# Reading a nanobody interface on a RelE/ParE family toxin, one mutation at a time

The surface covered by this binder is a mostly helical patch of the target, with a strand along one edge. The helices offer greasy and aromatic side chains (L13, V17, W21, Y22), the small G14, and P25. Positively charged K10, K29 and R32 sit among them, and the strand adds L3, V4 and W5. A good partner therefore has to cover hydrophobic surface while also answering positive charge.

The target is a type II toxin-antitoxin system RelE/ParE family toxin from unclassified *Mesorhizobium*. In bacteria, toxins of this kind are held in check by a partner antitoxin.

Target sequence: MRLVWTTSAKQDLGEIVTYIWYDSPSAAKRIRERVEKTTRYLRSQPYMGRVGELPDTREAFVPPSYRIVYRISDGTVSILRVLHTSRQWPPGPDAPADESS

The binder is a nanobody, a single antibody domain that reaches its target mainly through three loops, CDR1, CDR2 and CDR3. Its residues are numbered sequentially along the chain shown, not by an antibody scheme.

Starting binder sequence: QVKLQESGGGLVQPGGSLRLSCASSVPLSSLIIVGWYRQAPGKQRELVAGIARDGDTRYADSVKGRFTISRDDAKNTVFLQMNSLTTEDTAVYYCNAFGFDGYGLVDYWGQGTQVTVSS

The two are predicted to dock like this:
């Protein structure tokens, strides 16, 4: 199945990897590899993730602390967000779009 | 096909300066981090400097104050200005980038450029 990254998901991953990279380039490489592995699984097994909170979304776990929010439509897996598992999703009414800590 | 091409290496005297360039065939705006690594004979490859898409930079302690990483999105190129060079800076310098291309998440390395600091 075709897999595409949304702008929000690219921004999410960029922020995560950059944050980790400042402390440990090797840890950043590891999380990058785990994300790639999970998205590769989603291309072949797009229904492996659990049903998400938002309509028509699913979630896949990226060990040890991240999840991918994605959608399946018209033969395409769309990666919507990459989030730390402790981050609220969906966001509350006033939550910042790209807050992290 | 070559995705990153380094240039600007060469022979320089101690105390001298060089400017390395890393030309990317992938738009810099789609990359997450571009970094310069170096490897001297018999040593492991080490991070020298990196620049994130948002402009934040990181330097190895051994080069702080002497080296400056910068990017020019219009030229699709990342630069490493190296000042006050010493013989300990002699190494092959590699450009590394990770981010996105048209197919997904990628990790690219250049072929390397030799920097030799010798009197």

In the starting model, I32 and I33 of CDR1 lay on the helices, and D56 and R58 of CDR2 met the W21, Y22 and P25 region. In CDR3, F98, F100 and L105 supplied hydrophobic contacts, while D107 formed a salt bridge with R32. Both the structures and the verdicts on binding here were computed, not measured, so whether any of these designs really binds is unknown.

Each variant below was compared with the best design so far, and its mutations were kept only if it was predicted to do better.

## F100W

F100 sat in CDR3, where its ring packed against the target's W5, K10 and L13. The mutation exchanged one aromatic side chain for a larger one.

Carrying F100W, the binder was predicted to attach to the target far more firmly, and the mutation was carried forward. W100 touched the same three residues. Elsewhere, binder residues Y37 and N96 gained contacts with K29, and F98 reached A28, while D107 lost its salt bridge with R32. Tryptophan's larger aromatic surface may have filled this site better, though the unchanged list of partners cannot prove it.

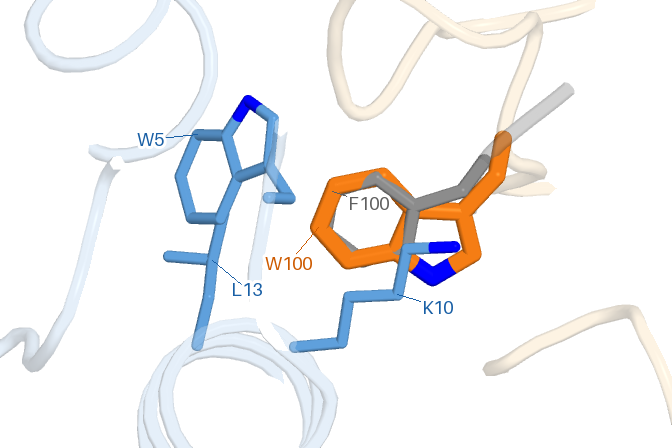
F100W in close-up, with the old side chain in gray, the new one in orange and target residues W5, K10 and L13 in blue. The close-ups each come from a single predicted structure, whose polar contacts are dashed; the text goes by what most predictions agree on, which may be fewer bonds.

## I32V

I32, in CDR1, packed against G14 of the target in the best design so far, which now carried W100. Valine is also hydrophobic but slightly smaller.

I32V probably impaired binding, by a plain margin, so I32 stayed. V32 still packed on G14, and I33 gained a contact with V17, but Y37 lost K29 and D107 lost its packing on R32. The smaller side chain may simply have covered less of the surface.

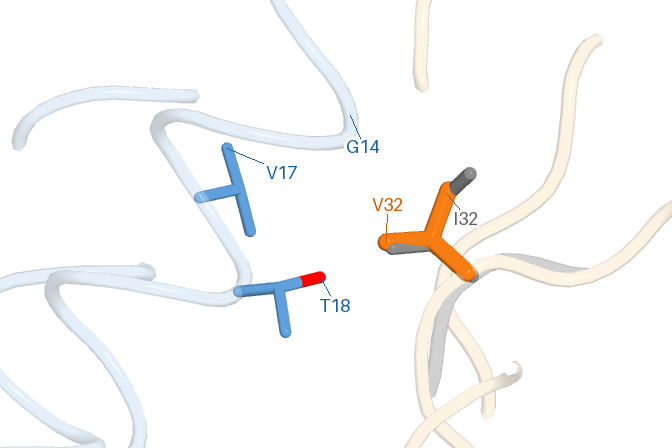
I32V in close-up, with target residues G14, V17 and T18.

## N96L

N96, in CDR3, made a hydrogen bond to the target's K29. Leucine is similar in size but has no polar group in its side chain.

N96L on the target: a probable impairment, and a large one. The mutation was dropped. L96 had no steady contact with the target, and Y37 and F98 also lost K29. D107 regained a salt bridge with R32, and L105 reached V17, but these gains did not rescue the prediction. The likely cost was the hydrogen bond, which a leucine side chain cannot make.

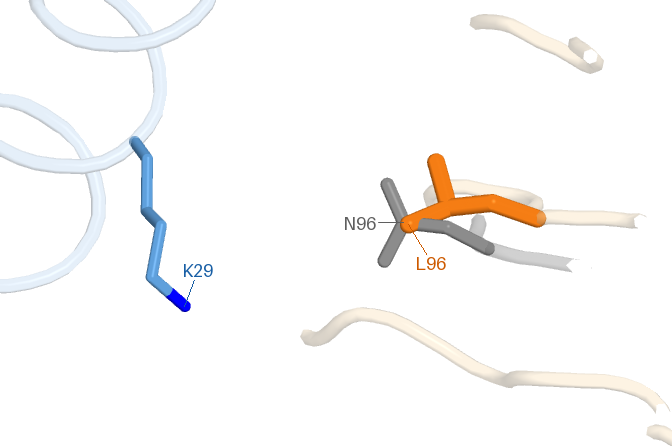
N96L in close-up, with target residue K29.

## D107L

D107, near the end of CDR3, formed a salt bridge with K29 in the best design so far and also packed on R32. The mutation replaced its negative charge with a neutral, greasy side chain.

Carrying D107L, the binder was predicted to bind worse than the best design so far, and D107 was retained. L107 still packed on K29 but no longer touched R32, and the K29 contacts of Y37 and N96 disappeared. Losing a negative charge beside two positive residues is a plausible reason.

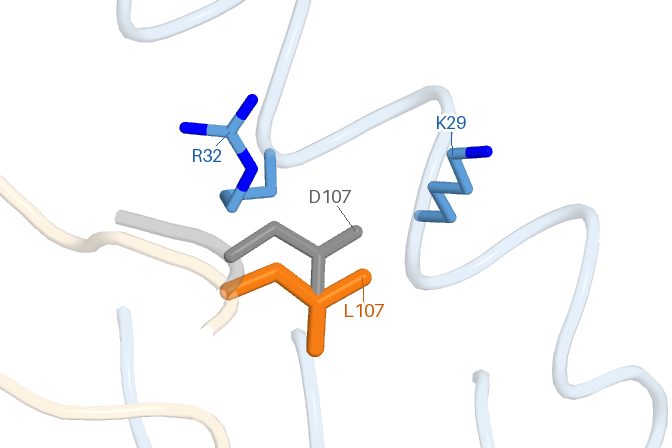
D107L in close-up, with target residues K29 and R32.

## I33Y

I33, in CDR1, packed on the target's W21. Tyrosine brought an aromatic ring, more bulk and a polar hydroxyl.

Looking at I33Y, the predicted binding verdict was strongly unfavorable, and I33 was kept. The model did not place Y33 reliably, so its contacts cannot be read. The extra bulk may not have fitted where isoleucine did, but that remains a guess.

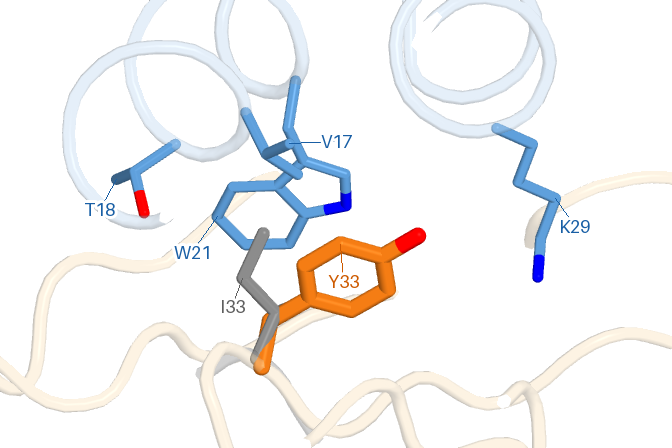
I33Y in close-up, with target residues V17, T18, W21 and K29.

## G104N

G104, in CDR3, made only slight contact with W5 of the target. Asparagine gave this position a polar side chain where there had been none.

All told, the G104N variant was predicted to bind the target more weakly, and the glycine remained. N104 found no steady partner. Its neighbor Y103 lost a backbone hydrogen bond to W5, Y37 lost K29 and F98 lost A28. The added side chain may have disturbed the loop, since the losses fell on other residues.

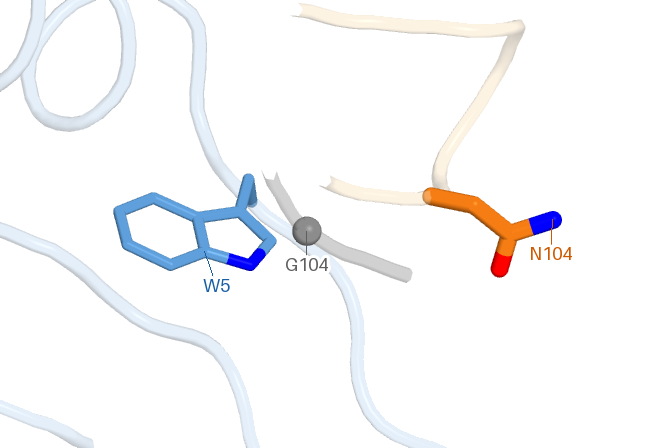
G104N in close-up, with target residue W5.

## N96R

This variant returned to N96 and its hydrogen bond to K29, this time with a long, positively charged side chain.

Carrying N96R, the binder was predicted to attach to the target far less firmly, so N96 again stayed. R96 could not be placed with confidence, leaving no dependable new contacts to describe. Arginine can form hydrogen bonds, but its positive charge would probably be unwelcome beside K29.

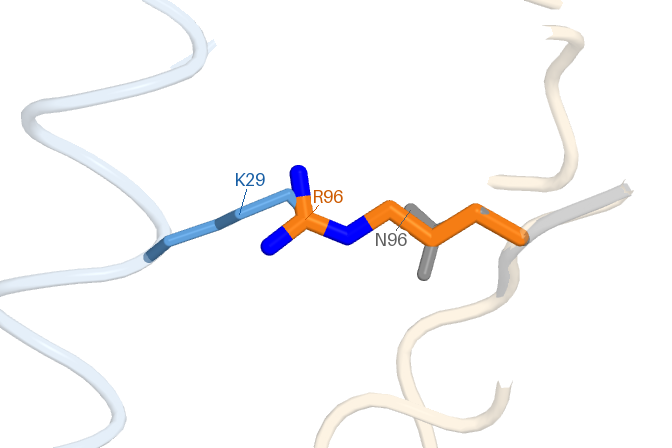
N96R laid onto the earlier design's pose, with target residue K29.

## G50S, D56E and D107G

Three positions changed together. In CDR2, G50 lightly touched W21 and D56 packed on Y22. In CDR3, D107 held its salt bridge with K29 and packed on R32. The mutations added a small polar group, lengthened an acid and removed an acid, respectively.

The combination probably impaired binding severely, and none of it was kept. No new side chain had a trustworthy position. Losing the charge at 107 could have contributed, as D107L was also predicted to be worse, but the three effects cannot be separated.

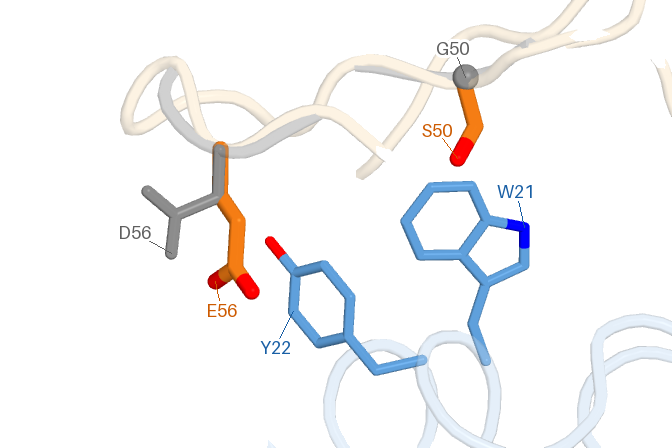
D56E and G50S laid onto the earlier design's pose, with target residues W21 and Y22.

## G102Y

G102, in CDR3, brushed the target's L3. Tyrosine offered a large aromatic side chain in place of glycine's single hydrogen.

G102Y on the target: a probable wash. Without a predicted gain, it was not carried forward. Y102 made only light contact with R2 and L3, while neighboring Y103 gained a hydrogen bond to R43. The big ring seems to have found little surface to cover.

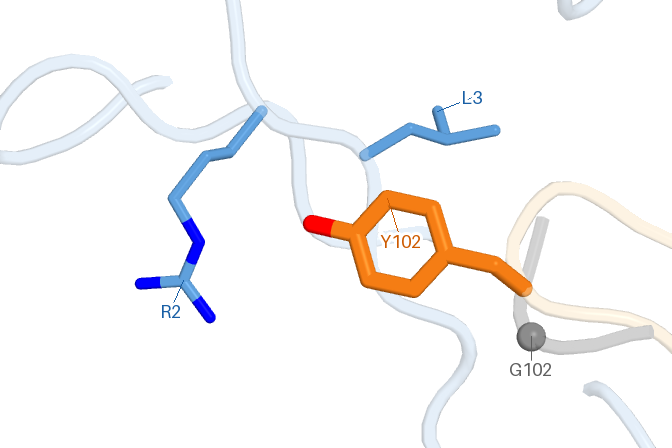
G102Y in close-up, with target residues R2 and L3.

## G50M, D56A and R58V

This variant changed three CDR2 positions. G50 lightly touched W21, and D56 packed on Y22. R58 packed on W21 and P25, and its side chain hydrogen-bonded to the backbone of Y22. All three replacements were hydrophobic.

Carrying this trio, the binder was predicted to bind far worse than the best design so far, and all three mutations were discarded. The binder shifted on the target. M50 packed on T18 and W21, V58 packed on T18, W21 and Y22, and A56 only grazed T18. D107 regained R32, but the K29 contacts of Y37 and N96 were lost. Valine cannot replace arginine's side-chain hydrogen bond, although the shift and the other mutations prevent firm blame.

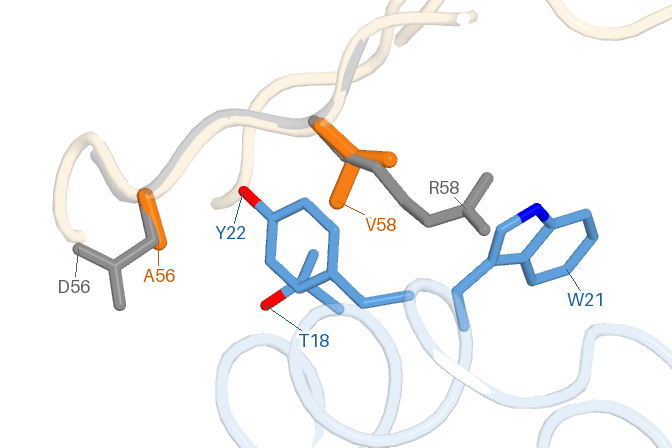
R58V and D56A, with the old binder laid onto the new pose and target residues T18, W21 and Y22.

## Y103K

Y103, in CDR3, made a hydrogen bond to W5 through its backbone. The mutation replaced an aromatic side chain with a flexible, positively charged one.

Looking at Y103K, the predicted binding verdict was strongly unfavorable, and Y103 was retained. K103 touched L3 only lightly, and the backbone bond to W5 was gone. D107 formed a salt bridge with R32, but Y37 and N96 lost K29, and F98 lost A28. Positive charge near the target's R43 is a likely problem.

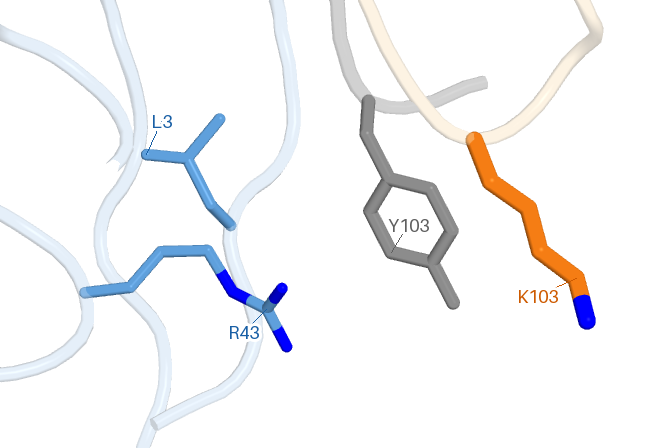
Y103K in close-up, with target residues L3 and R43.

## F98L, Y103N and V106Q

All three mutations fell in CDR3. F98 packed on V17, A28, K29 and R32, Y103 made its backbone hydrogen bond to W5, and V106 lightly touched R32.

All told, the triple variant was predicted to bind the target more weakly, so it was set aside. L98 reached only R32, N103 kept the backbone bond, and Q106 still just grazed R32. D107 exchanged its K29 salt bridge for one with R32, A52 gained Y22, and Y37 and N96 lost K29. Leucine's smaller side chain fits the reduced contact at 98, but the overall result belongs to the group.

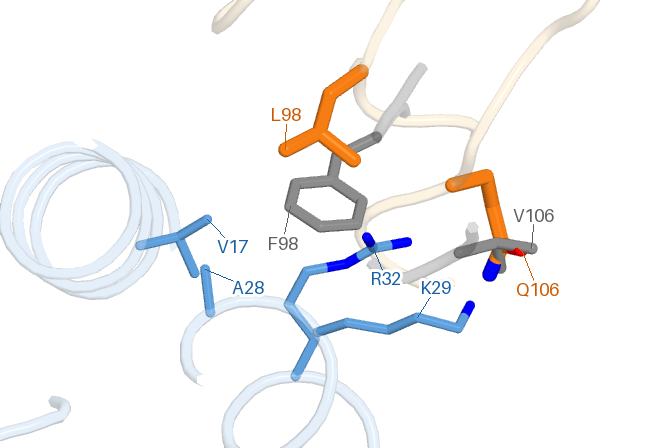
F98L and V106Q in close-up, with target residues V17, A28, K29 and R32.

## Y103A

Here position 103 changed alone. Alanine removed tyrosine's ring and hydroxyl, leaving the backbone available for its hydrogen bond to W5.

Carrying Y103A, the binder was predicted to attach to the target less firmly, and Y103 stayed. The backbone bond survived, and I33 even gained V17. The contacts therefore do not explain the predicted loss.

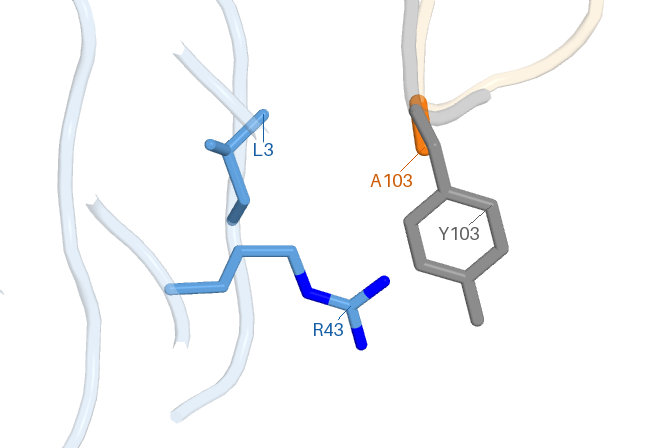
Y103A in close-up, with target residues L3 and R43.

## D56R, Y103N and V106Q

D56 packed on Y22 in CDR2, while Y103 and V106 held their CDR3 places by W5 and R32. This variant reversed the charge at 56 and put polar side chains at 103 and 106.

Together, the mutations probably impaired binding, by a plain margin, and were not kept. R56 still packed on Y22. N103 packed on V4 but lost the backbone bond to W5, and Q106 had no steady contact. Y37 and N96 also lost K29, and F98 lost A28. No single mutation can be held responsible.

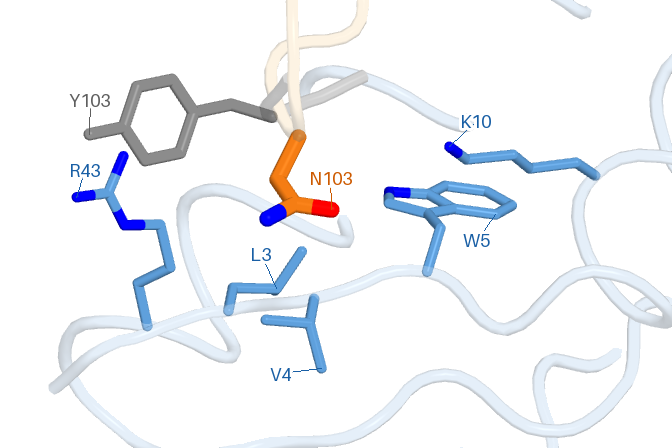
Y103N in close-up, with target residues L3, V4, W5, K10 and R43.

## D54Y, L105R and V106I

In CDR2, D54 lightly touched Y22. In CDR3, L105 packed on L13 and R32 and made a backbone hydrogen bond to R32, while V106 grazed R32.

D54Y, L105R and V106I on the target: a probable, large impairment. None was carried forward. Y54 had no steady contact. R105 formed a salt bridge with E36, and I106 packed on W5, R32, V35 and E36, but L105's packing on L13 and R32 was gone. Trading a greasy side chain for a charged one there may have hurt, though the variant does not isolate it.

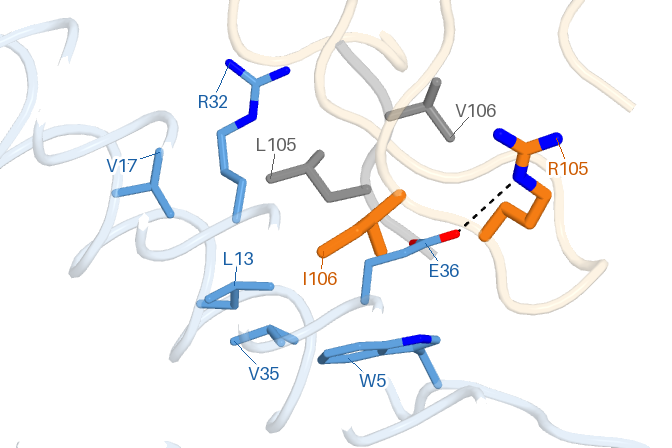
V106I and L105R in close-up, with target residues W5, L13, V17, R32, V35 and E36.

## D56G, F98L and Y103N

D56 packed on Y22, F98 covered V17, A28, K29 and R32, and Y103 made its backbone bond to W5. This variant removed the side chain at 56, shortened the one at 98 and placed a small polar one at 103.

Carrying all three, the binder was predicted to bind better than the best design so far, and the mutations were carried forward. G56 made a backbone hydrogen bond to Y22, and L98 packed on R32. N103 packed on V4 and W5, kept its backbone bond and added a side-chain hydrogen bond to the backbone of W5. G102 gained a backbone bond to K10, and D107 a salt bridge with R32, while Y37 and N96 lost K29. Asparagine's polar side chain suits the added bond to W5, but the gain cannot be assigned to one mutation.

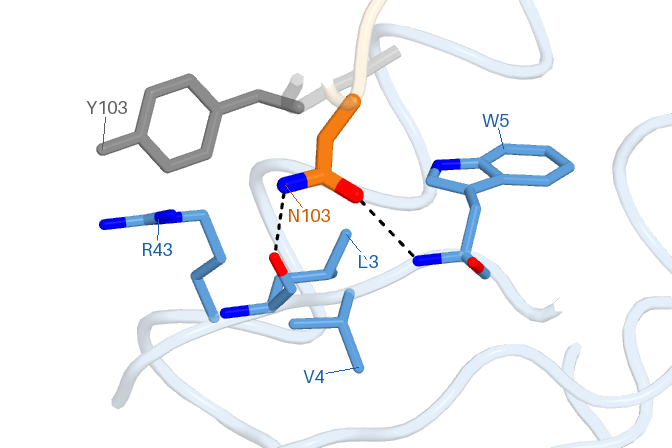
Y103N in close-up, with target residues L3, V4, W5 and R43.

## The final design

The last variant was the best overall, carrying F100W, D56G, F98L and Y103N. It was predicted to bind far better than the starting design.

Final binder sequence: QVKLQESGGGLVQPGGSLRLSCASSVPLSSLIIVGWYRQAPGKQRELVAGIARDGGTRYADSVKGRFTISRDDAKNTVFLQMNSLTTEDTAVYYCNALGWDGNGLVDYWGQGTQVTVSS

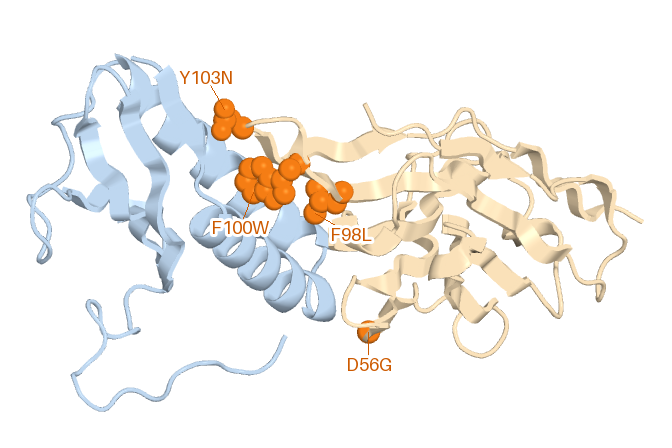
The whole final complex, with the target in pale blue, the binder in pale orange and side chains that differ from the start as orange spheres.

## What this target wants from a binder

The predictions favor a large aromatic side chain at 100, where tryptophan packs on W5, K10 and L13. They also favor isoleucine at 32 and 33, against G14 and W21: a smaller side chain at 32 and a larger, more polar one at 33 both fared worse. Leucine at 105 suits the surface around L13 and R32, although its replacement was tested only in company.

Near K29 and R32, the predictions favor a negative charge at 107, which can pair with either residue. At 96, asparagine was preferred over both leucine and arginine, even though its bond to K29 is absent from the final model.

In CDR2, R58 seems worth keeping for its contacts with W21, Y22 and P25, but it too was changed only within a group. Glycine at 56 worked in the final combination, where its backbone met Y22.

Position 103 depends on its surroundings. Lysine and alanine did worse alone, while asparagine appeared in both weaker and stronger combinations. Leucine at 98 was similarly mixed. Glycine looks preferable to asparagine at 104, and a bulky tyrosine at 102 brought no predicted benefit.

The main things to avoid are added positive charge near K29 or R43, loss of the acid at 107, and bulk where the model shows no room or partner for it. A new contact is not enough by itself: several weaker variants gained one while losing others.